A binder for this site has to fit a surface where greasy and charged groups lie side by side. The target, a putative glucose-6-phosphate 1-epimerase from Pseudomonadota, presents strands and loops in which leucines, prolines and aromatic rings mix with arginines and glutamates. Covering the nonpolar parts without stranding a charge is the task facing this helical, 88-residue minibinder.

Target sequence: MSASQKLGNTTFHGLDAVRLTLPDGSTAVISAFGAQALSWVPAGGGERLYLSPQADFGGSVPIRGGVPVVFPQFAERGPLPKHGFARTATWTLEEWREQPEAEEGGFACAVYSLTADDASRTLWPHDFRAELTVALTRDRLDIELEVENPGNEPLEFTGGLHTYLRVKEVENVTLTGLHGSRRQLPGSQETKVETGPELMVDDEVDQVYLDVPRPLLLKDGRQALAIASEGFPDVVVWNPWEHRCASLKDMPANGFRHMLCVEAVAVGKPVVVAPGASWWGRQTLVTLDA

Starting binder: MSQFELMYKVFYKYYKIYKKGKSKKESAREYLIKALEEDFEEDEEVENVIEMVLDYSEEDLEKLAENFYNNPGYIEWIFKREEERERR

The predicted pose of the binder on its target:
Amino acid sequence: MSASQKLGNTTFHGLDAVRLTLPDGSTAVISAFGAQALSWVPAGGGERLYLSPQADFGGSVPIRGGVPVVFPQFAERGPLPKHGFARTATWTLEEWREQPEAEEGGFACAVYSLTADDASRTLWPHDFRAELTVALTRDRLDIELEVENPGNEPLEFTGGLHTYLRVKEVENVTLTGLHGSRRQLPGSQETKVETGPELMVDDEVDQVYLDVPRPLLLKDGRQALAIASEGFPDVVVWNPWEHRCASLKDMPANGFRHMLCVEAVAVGKPVVVAPGASWWGRQTLVTLDA
Amino acid sequence: MSQFELMYKVFYKYYKIYKKGKSKKESAREYLIKALEEDFEEDEEVENVIEMVLDYSEEDLEKLAENFYNNPGYIEWIFKREEERERR
């Protein structure tokens, strides 16, 4: 890949980006800043990722929306800045390709890498190589994080994919599949078993669900989205609701109405990567629209 | 067997039989539960997929099966990545 091809094939809000396109007309956009998926539009239409119209694309602060990569620290659970440094780093584009001749409407992907350097070691003194893959196929988006430990000591981290899903009205959606899983109370190590057959959003939701064993189903009127993960044991469901949303400088005050975060994460127990080994996690989104 | 591989095997086969081949004799849920219970050793991932099948509507199960059937190249790519990782 030439130096100019390593910038990707487009810009998106001024950021170097890759736009993946399939013959069926579906697209995805990934920014080199944060290796962050910013858009996914299946062939039937309709943007599936929430991206705040007030997001800052200046390249120095986290982008509000899409799929931020949280690494190597989930939230404020450690000494690093909230959610770590991966989402504000510029990743190296290793590869992007489109295979429009692939059966059933083609295959496309983009692969980004982030490797330890002097700046990352100042914050987190460990060698690592992270790789973020976004794969686009018919009615489907897969996002995969792989972390290699080239060092000679065990590497420990928390994090995952902070996925912002676009919804029409958050009060009208349901999320199925969390029944029976333990949920952590905000600001506490105490857990309770989720007993409701569906999660509905009518107030602020900021809940970590531990060891979620099966795919989730998000229903939004005629739209449905299957949400599966492998390698990420936990799920975070987040909606800031009206009061907290109004305090977020990078969201409109009513932005909470049109988003729900369903995050694929490893936070209940840190991931531990043995010397010379790797770990991976993947979130899969499948549109099941009628 | 991973959850993904399990889902692929049962959902792909369902769609092939009933949407591309023969007249429908069973609902998606009926077929998928029967296959999961009869064709695989009892384990945690089989139970997890059964619970998912019980949670989804017939229409959603049909659409998911269609997705697995229509993406064999991508599914094959995923299996190759998993094999490569196991060798590291």
């Amino acid at each position: 890949m030439s130096a100019s091809q390593k910038l990707g094939n487009t810009t998106f809000h001024g950021l170097d980006a890759v736009r993946l396109t399939l013959p069926d007309g579906s697209t995805a956009v990934i920014s080199a800043f944060g290796a962050q998926a910013l858009s996914w539009v299946p062939a039937g239409g309709g943007e599936r990722l929430y991206l705040s119209p007030q997001a800052d694309f200046g390249g120095s602060v986290p982008i509000r929306g899409g799929v931020p990569v949280v690494f190597p620290q989930f939230a404020e659970r450690g000494p690093l800045p909230k959610h770590g440094f991966a989402r504000t780093a510029t990743w190296t584009l290793e590869e992007w390709r489109e295979q429009p001749e692939a059966e059933e409407g083609g295959f496309a992907c983009a692969v980004y890498s982030l490797t330890a350097d002097d700046a990352s070691r100042t914050l987190w003194p460990h060698d690592f190589r992270a790789e973020l893959t976004v794969a686009l196929t018919r009615d489907r988006l897969d996002i995969e994080l792989e972390v290699e430990n080239p060092g000679n000591e065990p590497l420990e981290f928390t994090g995952g994919l902070h996925t912002y899903l676009r919804v029409k009205e958050v009060e009208n959606v349901t999320l199925t599949g969390l029944h029976g899983s333990r949920r952590q109370l905000p600001g506490s190590q105490e857990t309770k078993v989720e007993t409701g057959p569906e999660l509905m959003v009518d107030d602020e939701v900021d809940q970590v669900y531990l060891d979620v064993p099966r795919p989730l189903l998000l229903k939004d009127g005629r739209q449905a989205l299957a949400i599966a993960s492998e390698g990420f044991p936990d799920v975070v469901v987040w909606n800031p609701w009206e009061h907290r949303c109004a305090s977020l400088k990078d969201m409109p005050a009513n932005g909470f109405r049109h988003m729900l975060c369903v995050e694929a994460v490893a936070v209940g127990k840190p991931v531990v990567v043995a010397p010379g080994a790797s770990w991976w996690g993947r979130q899969t989104l499948v549109t099941l629209d009628a | 067997m991973s959850q993904f591989e399990l889902m692929y095997k049962v959902f792909y086969k369902y769609y092939k039989i009933y949407k591309k081949g023969k007249s429908k004799k069973e609902s998606a849920r009926e077929y998928l539960i029967k296959a999961l219970e009869e064709d695989f050793e009892e384990d945690e991932e089989v139970e997890n997929v059964i619970e998912m099948v019980l949670d989804y509507s017939e229409e959603d199960l049909e659409k998911l099966a269609e997705n697995f059937y229509n993406n064999p190249g991508y599914i094959e790519w995923i299996f190759k990545r998993e094999e490569e990782r196991e060798r590291r």

The structures and binding effects described here may be plausible, but all are computed and none is measured. Every edit is to the binder, and each variant is built on the running best and compared with it.

The first variant combines Asn48Ile, Asn71Trp and Ile78Trp. Asn48 and Asn71 hydrogen-bond to the target backbone at Pro213 and Arg138, respectively, and Ile78 rests on the target's Arg282. Predicted binding is far weaker, and no reliable pose emerges. Lost hydrogen bonds or crowding by the indoles could be responsible, but the edits cannot be separated.

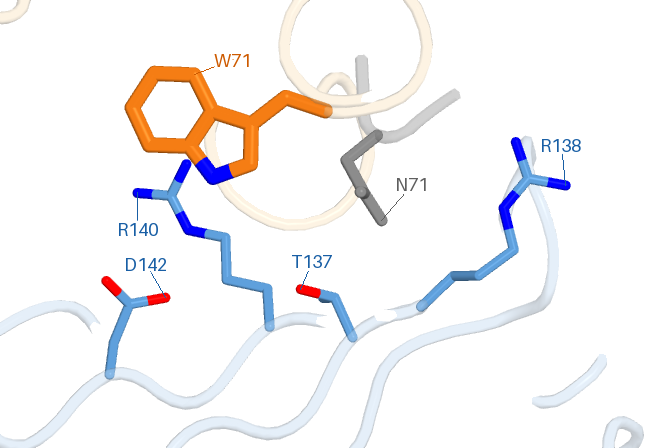
Asn71Trp near the target's Arg138 and Arg140, with the old side chain in gray, the new one in orange and target residues in blue. The close-ups each come from a single predicted structure, whose polar contacts are dashed; only those that persist from model to model count as bonds in the text.

Arg81Lys changes a helix 4 residue that forms a salt bridge with the target's Glu144. The edit is predicted to boost binding, and this variant becomes the running best. Lysine keeps the same bridge, so the contacts do not explain the gain, though its smaller charged group may fit the spot more easily.

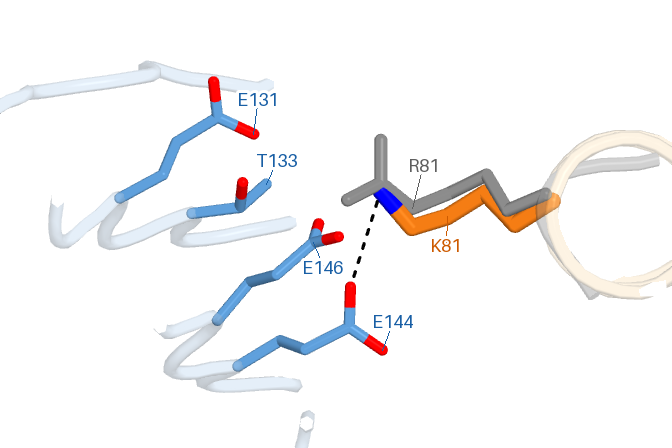
Arg81Lys with the target's Glu144 and Glu146.

Next come Glu51Asp, Lys63Phe and Trp77Asn together. On the target, Glu51 touches Arg214, Lys63 lies against Leu288, and Trp77 covers Phe107, Thr133 and Ala135. The variant scores far below the running best and cannot be placed with confidence. A small amide seems a poor cover for that largely nonpolar patch, although the other edits may contribute.

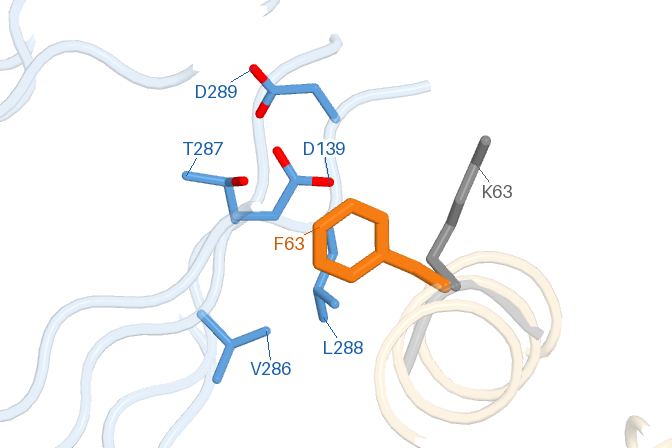
Lys63Phe near the target's Val286 and Leu288, with the variant laid onto the earlier design's pose.

Ile78Leu rearranges the branching of the side chain that meets the target's Arg282. Predicted affinity is about the same, so isoleucine stays. Leucine leans on the same arginine while a few other contacts shift, suggesting that the exact shape here matters little.

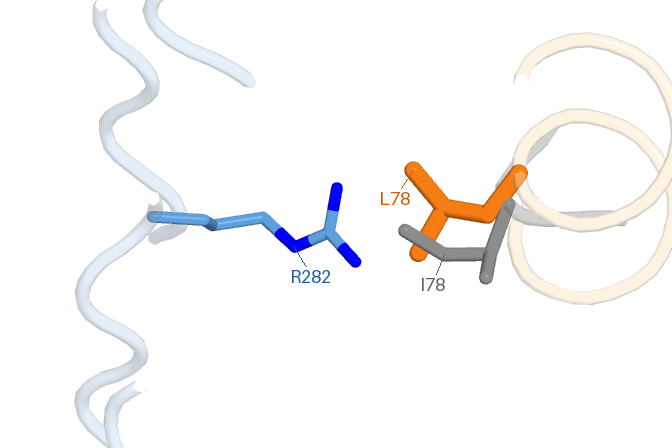
Ile78Leu beside the target's Arg282.

Asn48Leu and Asn70Phe put hydrophobic groups in place of amides that touch the target's Pro213 and Arg138, respectively. The pair is predicted to diminish binding sharply, and the pose becomes uncertain. Perhaps the larger side chains fit poorly against these loops, but neither can be blamed individually.

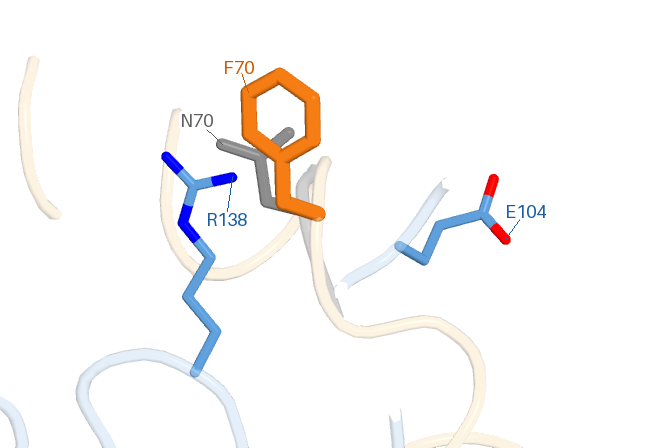
Asn70Phe near the target's Glu104 and Arg138.

Trp77Arg, on its own, replaces the indole lying over the target's Phe107, Thr133 and Ala135. Predicted affinity is much lower, with no dependable pose. This patch probably needs a broad nonpolar face, which a flexible, charged arginine supplies poorly. Loss of the indole could also account for the earlier result with Trp77Asn.

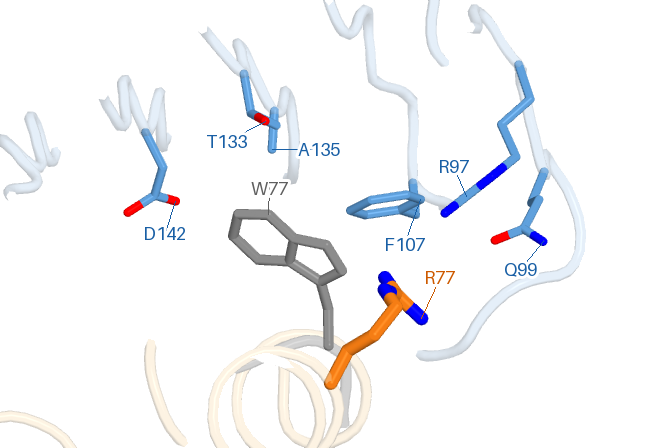
Trp77Arg with the target's Phe107, Thr133 and Ala135.

Tyr56Trp arrives with Asp60Glu. Tyr56, in the loop before helix 4, hydrogen-bonds to the backbone of the target's Leu216 and touches Leu217 and Ala226, while Asp60 pairs with the target's Lys219 and contacts Leu288. Predicted binding is stronger, and both edits are carried forward. Trp56 gives up the hydrogen bond but spans Leu217, Ala226 and Leu288. Glu60 keeps the salt bridge and now lies on Leu217. Fuller coverage of this hydrophobic patch is a likely reason, with the credit belonging to the pair.

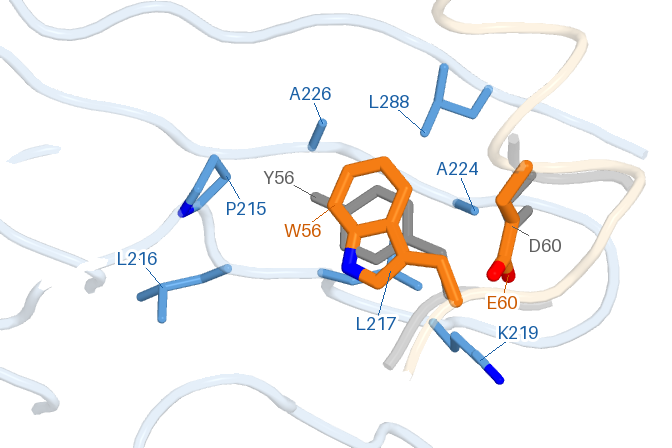
Tyr56Trp and Asp60Glu among the target's Leu217, Lys219, Ala226 and Leu288.

Asn67Asp, Trp77Phe and Arg85Tyr all fall in helix 4. Asn67 hydrogen-bonds to the target's Arg140 and the backbone of Arg138, and Trp77 sits on the Phe107 patch. Arg85 forms salt bridges with the target's Glu144 and Glu146 and rests on Trp280. This combination scores well below the running best, without a trustworthy pose. It removes a hydrogen-bond donor, shrinks a ring and deletes a positive charge, and any of these could be costly.

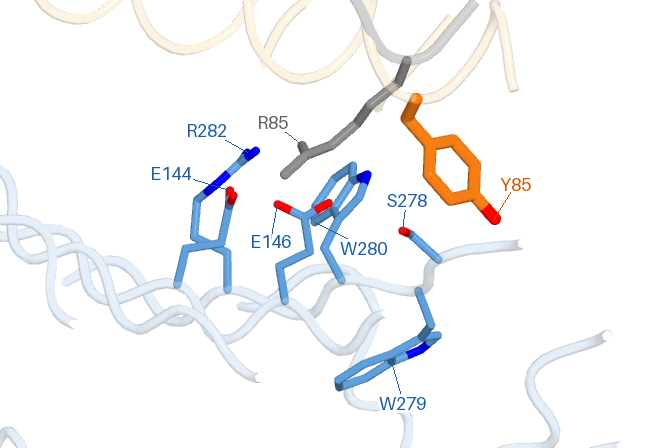
Arg85Tyr near the target's Glu144, Glu146 and Trp280.

In helix 1, Gln3Met replaces an amide that hydrogen-bonds to the backbone of the target's Pro213. Predicted binding is essentially unchanged, and glutamine is retained. Methionine settles against the target's Pro215 instead, so new nonpolar contact may roughly repay the lost bond.

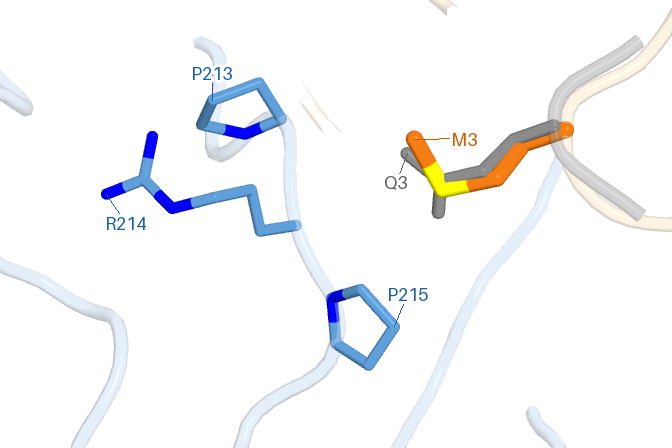
Gln3Met beside the target's Pro213, Arg214 and Pro215.

Asn48Asp and Glu59Arg alter the residue hydrogen-bonded to the target's Pro213 and one that touches its Ala290. The variant scores level with the running best and is set aside. Asp48 trades the hydrogen bond for a salt bridge with the target's Arg214, and Arg59 bonds to the backbone of Ala290. Such polar links may gain little over the contacts with water that they replace.

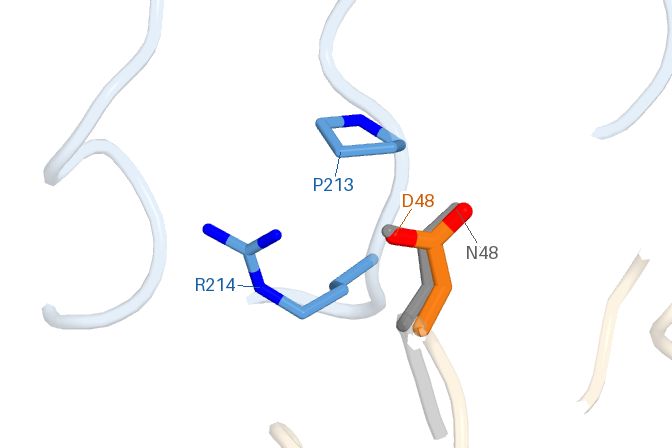
Asn48Asp with the target's Pro213 and Arg214.

Asn48Val and Glu51Asp both face that same target loop, where Asn48 bonds to Pro213 and Glu51 pairs with Arg214. Predicted affinity holds about steady, and neither edit is kept. Val48 lies against Pro213 and Arg214, and Asp51 preserves the salt bridge. The Asn48 hydrogen bond therefore looks dispensable, and Glu51Asp is an unlikely main cause of the earlier drop that involved it.

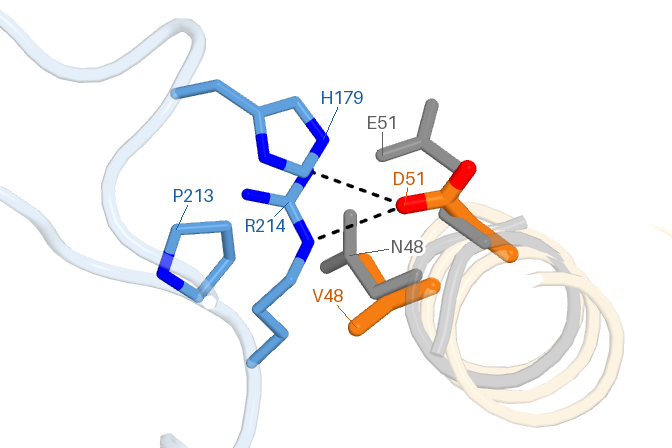
Asn48Val and Glu51Asp near the target's His179, Pro213 and Arg214.

Arg85Asp reverses the charge of the residue that bridges to the target's Glu144 and Glu146 and rests on Trp280. This single edit is predicted to diminish binding greatly. Asp85 makes no lasting contact with the target. It is probably too short to reach the tryptophan and is repelled by the glutamates that attracted arginine.

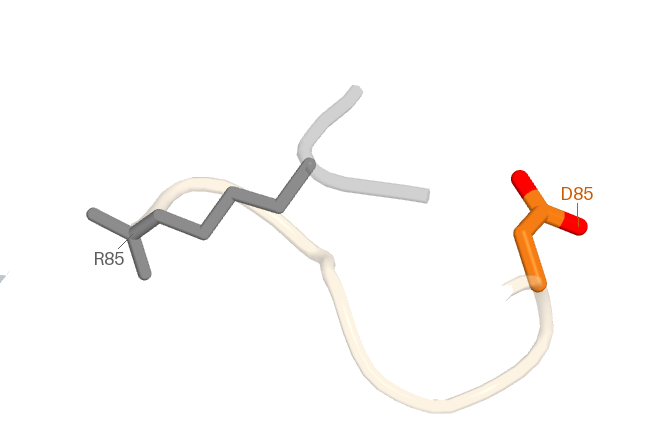
Arg85Asp, with the old binder laid onto the new pose and no target residue close enough to be drawn.

Ile78Val trims a carbon from the side chain next to the target's Arg282. Predicted binding hardly moves, and the running best stands. Valine only grazes the arginine, which suggests, along with the leucine result, that this contact contributes little.

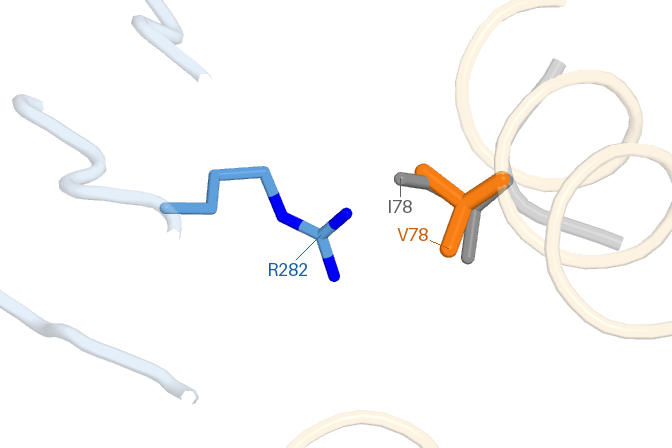
Ile78Val beside the target's Arg282.

Asp55Leu replaces a helix 3 carboxylate that by now only brushes the target's Arg214. The variant scores about even and is not adopted. Leu55 reaches the target's Thr176, and the binder's Trp56 gains contact with Pro215, but this added packing appears insufficient on its own.

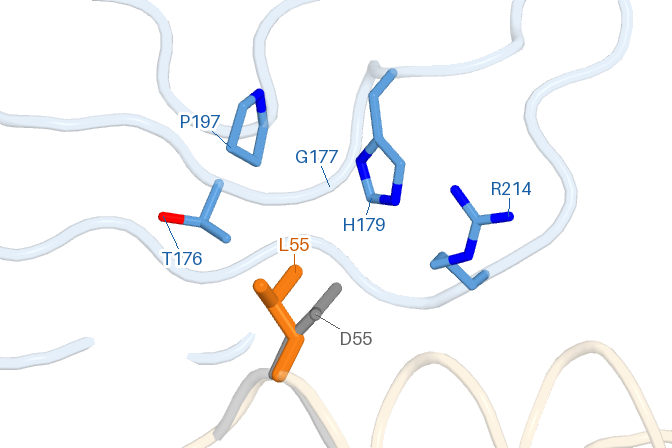
Asp55Leu near the target's Thr176, His179 and Arg214.

Another variant joins Asp55Leu with Phe4Leu and Pro72Ser. Asp55 makes its faint contact with the target's Arg214, Phe4 scarcely meets Glu230, and Pro72 rests on Glu103 and Glu104. Predicted affinity is higher, and all three edits enter the running best. Leu4 hydrogen-bonds through its backbone to the target's Glu230, Leu55 again touches Thr176, and Ser72 has no persistent target contact. Since Asp55Leu alone was neutral, the gain presumably needs at least one of the other edits. A smaller residue at 4 may let helix 1 seat better, or removing proline may relax helix 4.

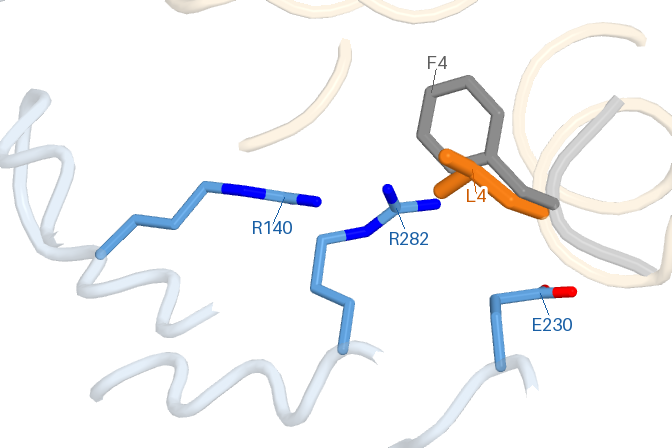
Phe4Leu near the target's Arg140, Glu230 and Arg282.

That variant is the overall best, carrying Phe4Leu, Asp55Leu, Tyr56Trp, Asp60Glu, Pro72Ser and Arg81Lys. Its modelled interface is confident, and its predicted binding is far stronger than that of the starting design.

Final binder: MSQLELMYKVFYKYYKIYKKGKSKKESAREYLIKALEEDFEEDEEVENVIEMVLLWSEEELEKLAENFYNNSGYIEWIFKKEEERERR

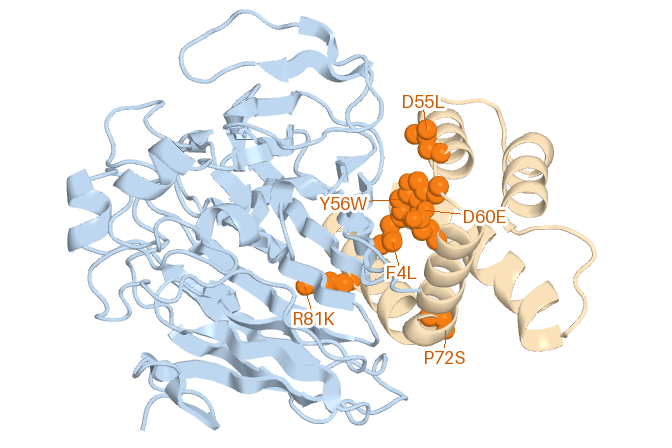
The whole final complex, with the target in pale blue, the binder in pale orange and side chains that differ from the start as orange spheres.

For this target, the predictions favor large aromatic side chains on the nonpolar patches and complementary charges beside them. The clearest preferences are tryptophan at binder position 77, over the target's Phe107, and arginine at 85, facing Glu144, Glu146 and Trp280. Lysine is preferred to arginine at 81. Trp56 and Glu60 are favored as a pair, covering the target's Leu217, Ala226 and Leu288 while pairing with Lys219. Leu4, Leu55 and Ser72 are likewise supported as a set.

The binder's Tyr74, lying on the target's Phe107 and bonded to Asp142, also carries the modelled interface, as do Asn67 and Asn71 at the Arg138 backbone, though none is tested alone. Positions 3, 48, 51 and 59 accept some substitutions, and 78 takes isoleucine, leucine or valine, all without predicted gain. The predictions argue against giving up the indole at 77 or placing an acid at 85, and they suggest caution with bulky aromatics in place of the amides at 70 and 71, which appear only in combinations with much weaker predicted binding.